The surface covered by the binder ran from a short stretch of helix across neighboring strands and loops, and mixed charged, polar and hydrophobic side chains. It belonged to a cytosolic protein from Bacillales, possibly a single domain of it, and the binder was an antibody Fv. Every structure and binding effect described here was a computational prediction, and none was measured.

Target sequence: MDHANIGDFTKNPKTGEISKMSGGGHGQDNINFLEKNGIEYNIEKTYSNGVRVGNVPEHKSKGKRTGTGQAWFPENWTKEEIGRAGDYVANMSAHKDIADGITIFGEYNGVRVGVIKTNGEIGTIFPDNMIQP

Starting binder: VH: EVQLVQSGAEVKKPGSSVKVSCKASGGTFKVFRISWVRQAPGQGLEWMGVISVTSGRTNYAQKFQGRVTITADESTSTAYMELSSLRSEDTAVYYCARRKRGYNVLESWGQGTLVTVSS VL: NFMLTQPHSVSESPGKTVTISCTRSSGSIGGSVVQWYQQRPGSAPTTVIYESSKRPSGVPDRFSGSIDSSSNSASLTISGLKTEDEADYYCQSYDSSLRSLVFGGGTKLTVL

Folding the sequences together gives this model.
């Protein structure tokens, strides 16, 4: 689940260099990638369960540039655990018939996890930036 | 544990420049963000700017824009702050400090470098 | 574009409790986290509180931090004062629009 874990980035078309974060990026691998590429990010709050929320000032999305619009899973969550969380939430009986594009929520290993389906599959997996247990 | 060691005190004349060094040991210097903070005698802490070592990108406080240059040398694990067109009001202790990854807290501080600007 | 205002000085006796305030001039104090630094004479600052209320490893639990939305302020509280607590204390927050650190003016704590 590279979108949810490491995220998506634009590139400078002349140099091929990474430009701006454009979406996803809720795993520790996103933070490691931001650091390796010198892309600023700020952690404004860490919930007691380890979920971190903040911003990426150079993000393509205005809502992610300031405040707590960007959320990251706990540091020790691997790409595989993020995937398992998404599967768990998407397969909850309460969510069985939810259509694509609608955000569904569930709790997995003490984290409130959001999921959005795209084309009948899990498209986006993210921690809730506003509500955690 | 990350430690930051700064260059020694300097005495400068108005109109000149000063370049203070900040050598890091411990951790992985390439991923550091190094801020510079100054403190005039009897005064508070004043943020000057930051460098991301990975990218070389900087951000400076507006007050110092045009006079300050912050750089880093990965091969020596050393950050530098250069302040030009010095005035007596620039007399201060200059600190380097490392940001805790993406957090907005300064975790490791150098010992400080006194720069005295006098005619 | 905000300022953090601290009292210039506070004093209290050993064993007692002191509270140092940090008032934000515009925008909500809860809009970003507040850090607290201790600076002893002749020394570099050290962190005693981060993320408004958390202590780094090695900082005694008699140091605590809090936020008060009604007064738009943060507070550093030191209980069981010791003579070694005599220092200058600075609050610090982050202005994300300027990508800049903002320090309070500092408070000299005297332990009498």

Binder residues carry the label VH or VL, and numbering is sequential along each chain rather than by an antibody scheme. Each variant was built from and compared with the parent, meaning the best design up to that point.

The first variant combined VH G102T in CDR-H3 with VL S96I in CDR-L3. The starting design could not be placed reliably on the target, so what the old residues touched was unknown. The predicted outcome for VH G102T + VL S96I was a loss of affinity. The variant had no dependable pose either. Both edits introduced branched side chains where small residues had been, which may have strained the loops, but neither could be blamed individually. Both were dropped.

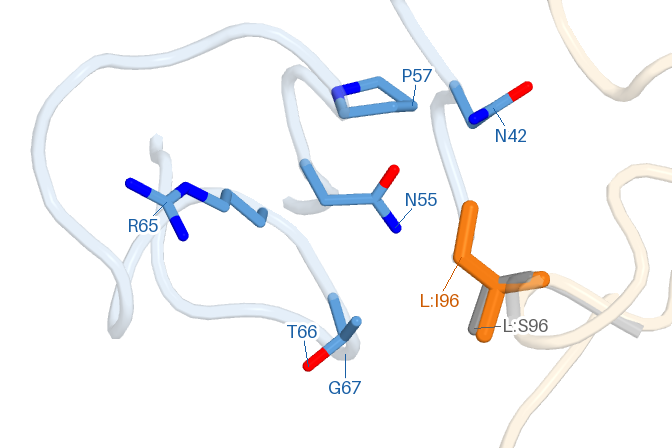
VL S96I is shown near target N42, N55 and T66, with the old side chain in gray, the new one in orange and target residues in blue. Each close-up shows one of several predicted models, with close polar atoms joined by dashes; only those that persist from model to model count as bonds in the text.

VH R101P replaced a CDR-H3 arginine, whose contacts were likewise unknown, with proline. Introducing it gave an improvement in predicted binding. The complex could now be modelled with confidence, although the proline made no consistent contact with the target. Proline restricts the backbone, so it may have held the loop in a shape suited to this surface. This variant became the parent.

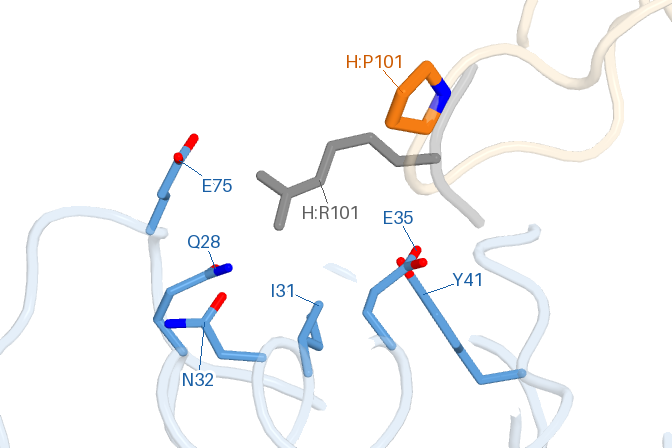
VH R101P is shown with nearby target residues, including N32, E35 and Y41.

VL V33D altered a CDR-L1 valine that rested against target E44 and formed a backbone hydrogen bond with it. The edit made the modelled binder less sticky toward the target. No reliable pose remained, plausibly because aspartate set a negative charge beside a glutamate. The valine stayed.

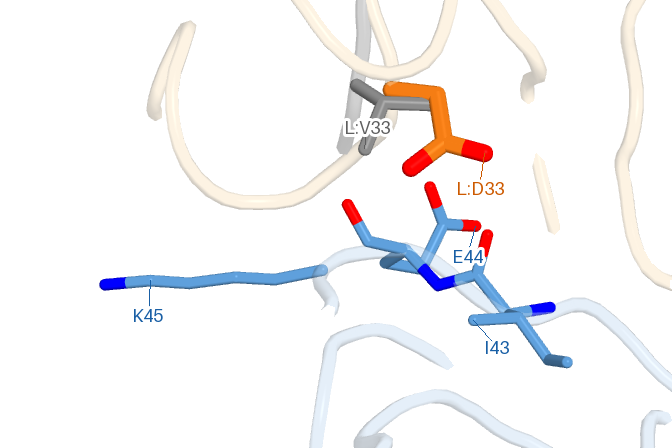
VL V33D is overlaid on the parent's pose beside target I43, E44 and K45.

VL R99V changed a CDR-L3 arginine that formed salt bridges with target E40 and E58 and lay against target P57 and E58. When this edit was examined, computed binding was diminished. The valine's contacts could not be established, but a short, neutral side chain cannot pair with two carboxylates, which was the likely cost. The edit was not kept.

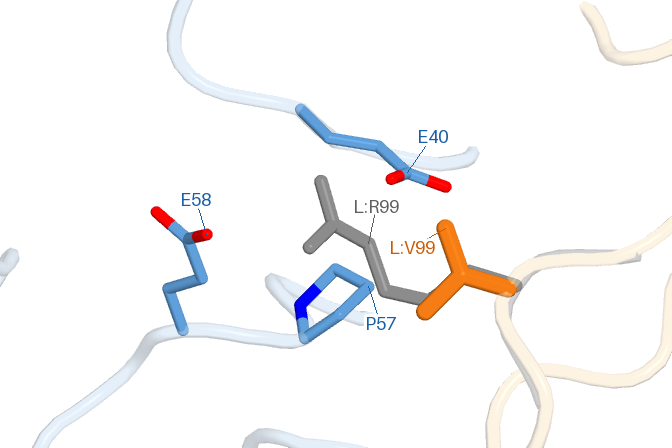
VL R99V is overlaid on the parent's pose beside target E40, P57 and E58.

VL R99F exchanged the same arginine, the partner of target E40 and E58, for an aromatic ring. With this edit, the Fv was predicted to bind far more loosely, and its position on the target became uncertain. Phenylalanine offered more bulk than valine but still no charge, so the two results suggested that hydrophobic packing could not replace the salt bridges. The parent kept VL R99.

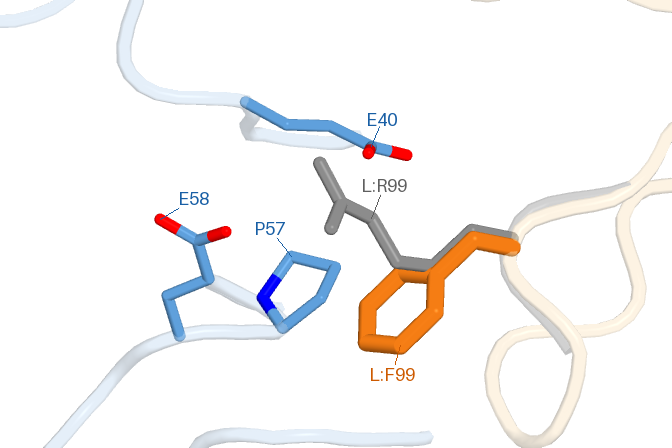
VL R99F is laid onto the parent's pose with target E40, P57 and E58.

VL S32Y enlarged a CDR-L1 serine that only grazed target E44. For this edit, the prediction was a loss of affinity. There was no trustworthy pose to inspect, and the serine's faint contact explained little, though the ring may have lacked room. The serine was retained.

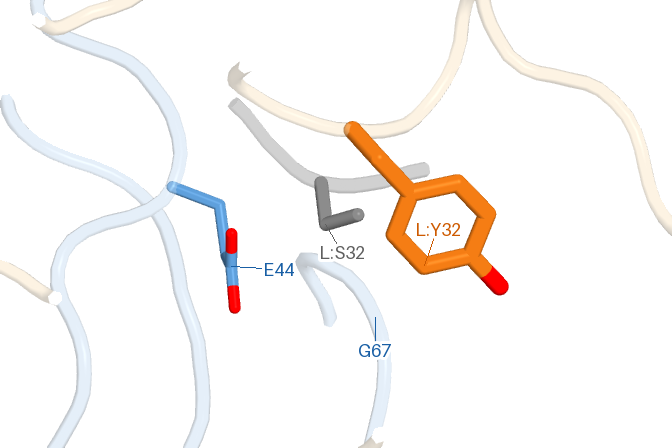
VL S32Y is overlaid on the parent's pose near target E44 and G67.

VH R57H replaced a CDR-H2 arginine that formed a salt bridge with target E58. Putting histidine there brought a decline in predicted binding, and the variant could not be placed with confidence. Histidine is shorter and mostly neutral, so it probably gave up the charge pair while offering nothing in return. The parent was unchanged.

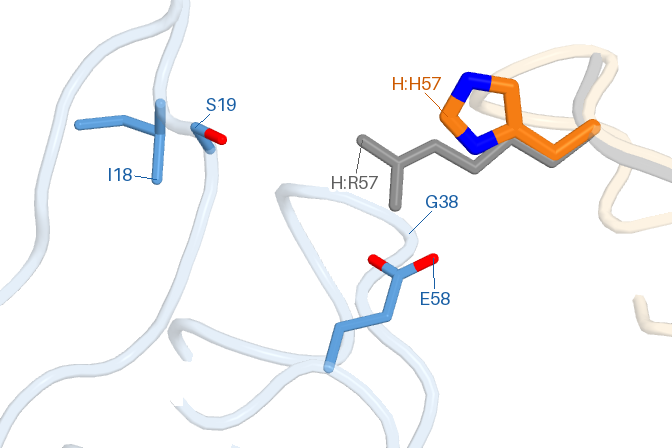
VH R57H is laid onto the parent's pose with target I18, S19, G38 and E58.

VH S52K put lysine in place of a CDR-H2 serine that lightly brushed target G38. This left the binder less sticky in the prediction, with no settled pose. A long, charged side chain may have been hard to fit so near the target's backbone. The edit was discarded.

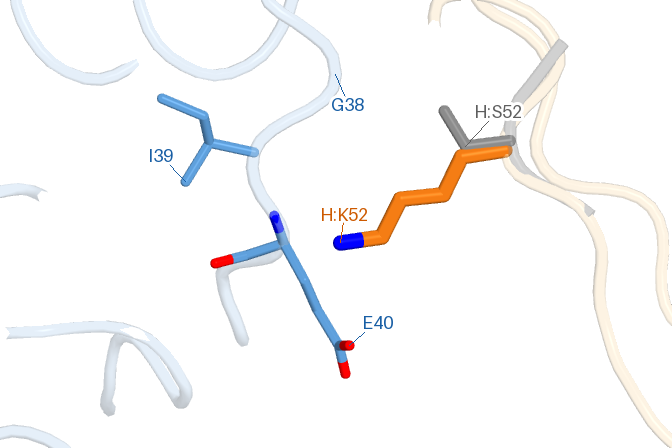
VH S52K is overlaid on the parent's pose beside target G38, I39 and E40.

VH R57Y substituted tyrosine for the arginine paired with target E58. Computed binding was essentially unaffected. The tyrosine found no lasting partner, and the binder shifted on the target. VH V31 and VH P101 came to rest against target E35, and VH S55 gained a hydrogen bond to target E40. Meanwhile, VL E51 lost its hydrogen bond to target T46, and VL Y94 lost both its hydrogen bond to target E40 and its packing against target N42. The gains apparently offset the losses, and the parent stayed as it was.

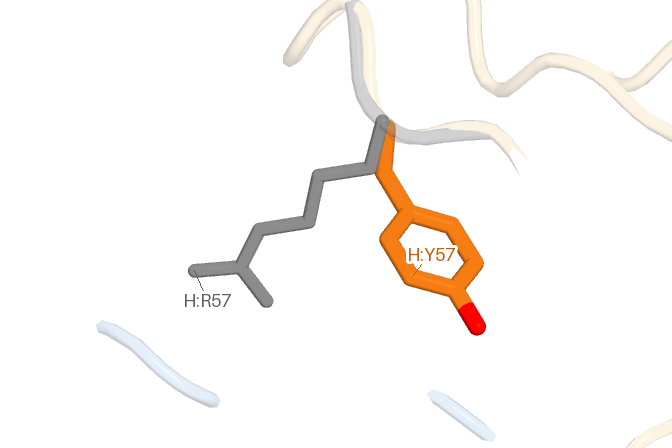
VH R57Y is shown with the parent laid onto the variant's pose and no target residue close enough to be drawn.

VH N104D changed a CDR-H3 asparagine that was hydrogen-bonded to target N42. This variant was predicted to hold the target more loosely, and its contacts could not be assigned reliably. Aspartate has nearly the same shape, but its side chain cannot donate a hydrogen bond and adds negative charge near an acidic surface. Either could have accounted for the result, and the asparagine stayed.

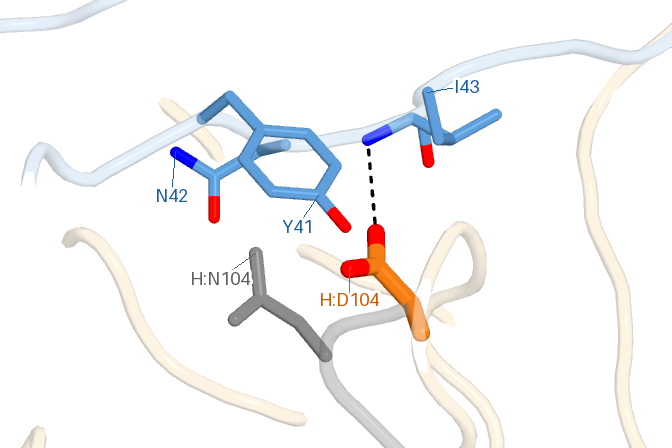
VH N104D is shown with target Y41, N42 and I43.

VL S32N + VL V33D changed adjacent CDR-L1 residues: the serine that skimmed target E44, and the valine that met it through packing and a backbone hydrogen bond. The predicted outcome was a large loss of affinity, and no credible pose emerged. The pair fared worse than VL V33D alone, suggesting that asparagine added a penalty to the likely charge repulsion, although VL S32N was not tested by itself. Neither edit was kept.

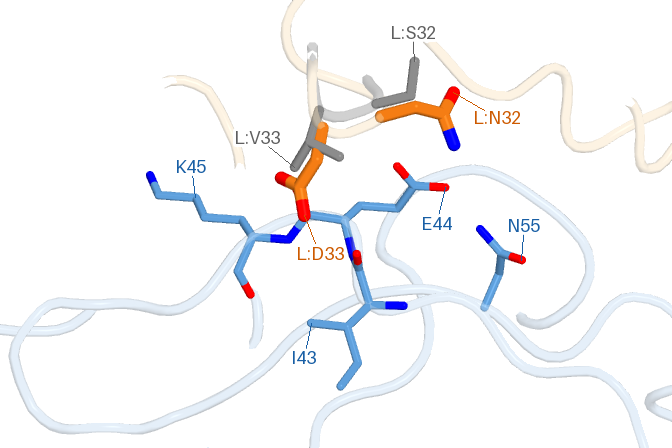
VL S32N + VL V33D is overlaid on the parent's pose near target I43, E44, K45 and N55.

VL S96W replaced a CDR-L3 serine that sat against target T66. Introducing tryptophan produced a decline in computed binding and left the pose unresolved. Crowding was a plausible cause. The earlier variant containing VL S96I was consistent with that reading, though it also carried another edit. The serine remained.

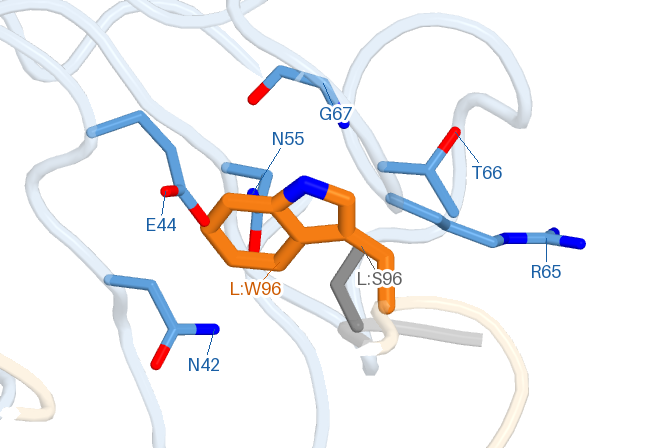
VL S96W is laid onto the parent's pose among target residues including N42, E44, N55 and T66.

VH S52N + VH R99M changed the CDR-H2 serine in glancing contact with target G38 and a CDR-H3 arginine that formed a salt bridge with target E35. Together they made the modelled binder far stickier. VH N52 formed a hydrogen bond to the backbone of target G38, while VH M99 had no persistent target contact. The compact amide may have fitted where lysine had not, and methionine may have suited the base of CDR-H3 well enough to outweigh the lost salt bridge. Neither edit was tested alone, so the credit belonged to the pair, and both were carried into the new parent.

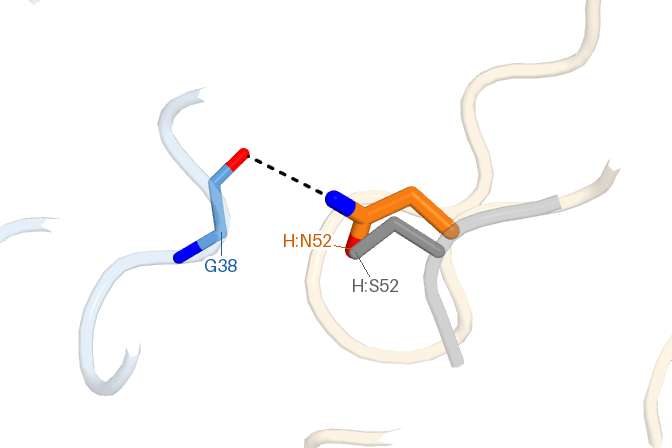
VH S52N is shown beside target G38.

VH R57Y was then made on this parent, where the arginine still formed its salt bridge with target E58. Predicted binding was greatly enhanced. The tyrosine again had no stable contact with the target, so its contacts did not explain the gain. Since the same edit had been neutral before, its value seemed to depend on VH S52N + VH R99M, perhaps through the shape of CDR-H2. The edit was kept.

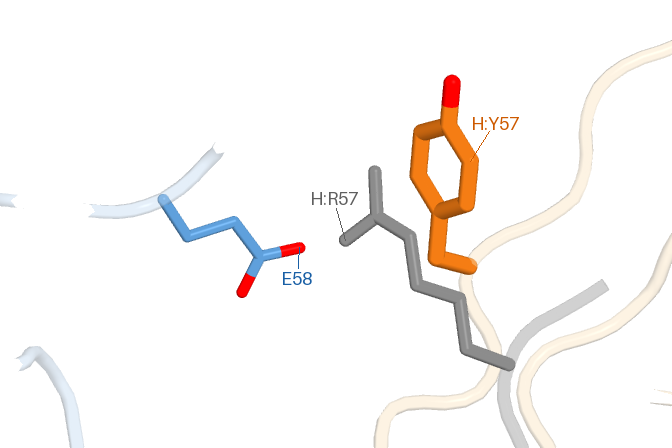
VH R57Y is shown with target E58.

The best design overall carried VH S52N + VH R57Y + VH R99M + VH R101P, with VL unchanged. It was predicted to bind far better than the start, and its interface was modelled with confidence.

Final binder: VH: EVQLVQSGAEVKKPGSSVKVSCKASGGTFKVFRISWVRQAPGQGLEWMGVINVTSGYTNYAQKFQGRVTITADESTSTAYMELSSLRSEDTAVYYCARMKPGYNVLESWGQGTLVTVSS VL: NFMLTQPHSVSESPGKTVTISCTRSSGSIGGSVVQWYQQRPGSAPTTVIYESSKRPSGVPDRFSGSIDSSSNSASLTISGLKTEDEADYYCQSYDSSLRSLVFGGGTKLTVL

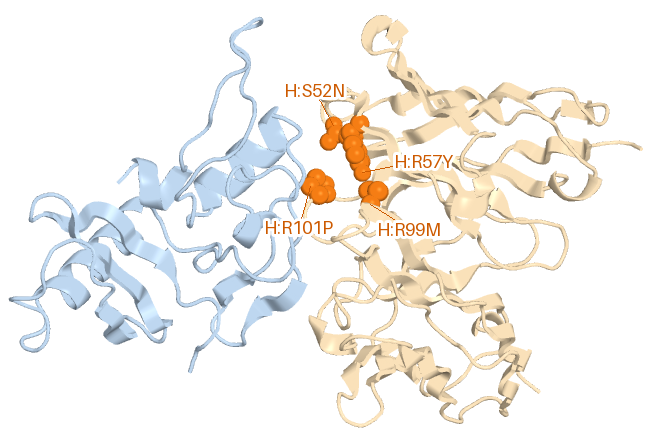
The whole final complex is shown with the target in pale blue, the binder in pale orange and the side chains that differ from the start as orange spheres.

The predictions favored a binder that met target E40 and E58 with well-placed positive charge. In the best design, VL R99 bridged both glutamates and lay against target P57, while VH R33 added another salt bridge to target E40. Neutral polar side chains surrounded these pairs. VL Y94 hydrogen-bonded to target E40, VH N104 to target N42, and the small VL S96 to target E44 and N55, with both VL residues also packing against target N42.

The predictions also favored a close fit along the target's backbone. In CDR-H3, the rigid VH P101 now rested on target E35 and Y41, VH G102 made backbone-to-backbone hydrogen bonds with target Y41 and I43, and the aromatic VH Y103 leaned on target I43. Compact side chains at VH V31, VH N52 and VH T54 gathered around target G38. Not every salt bridge was needed, as the best design had tyrosine at VH 57 and methionine at VH 99. The changes to avoid, by these predictions, were hydrophobic replacements for VL R99, aspartate at VL 33 or VH 104, lysine at VH 52, and bulky rings at VL 32 or VL 96.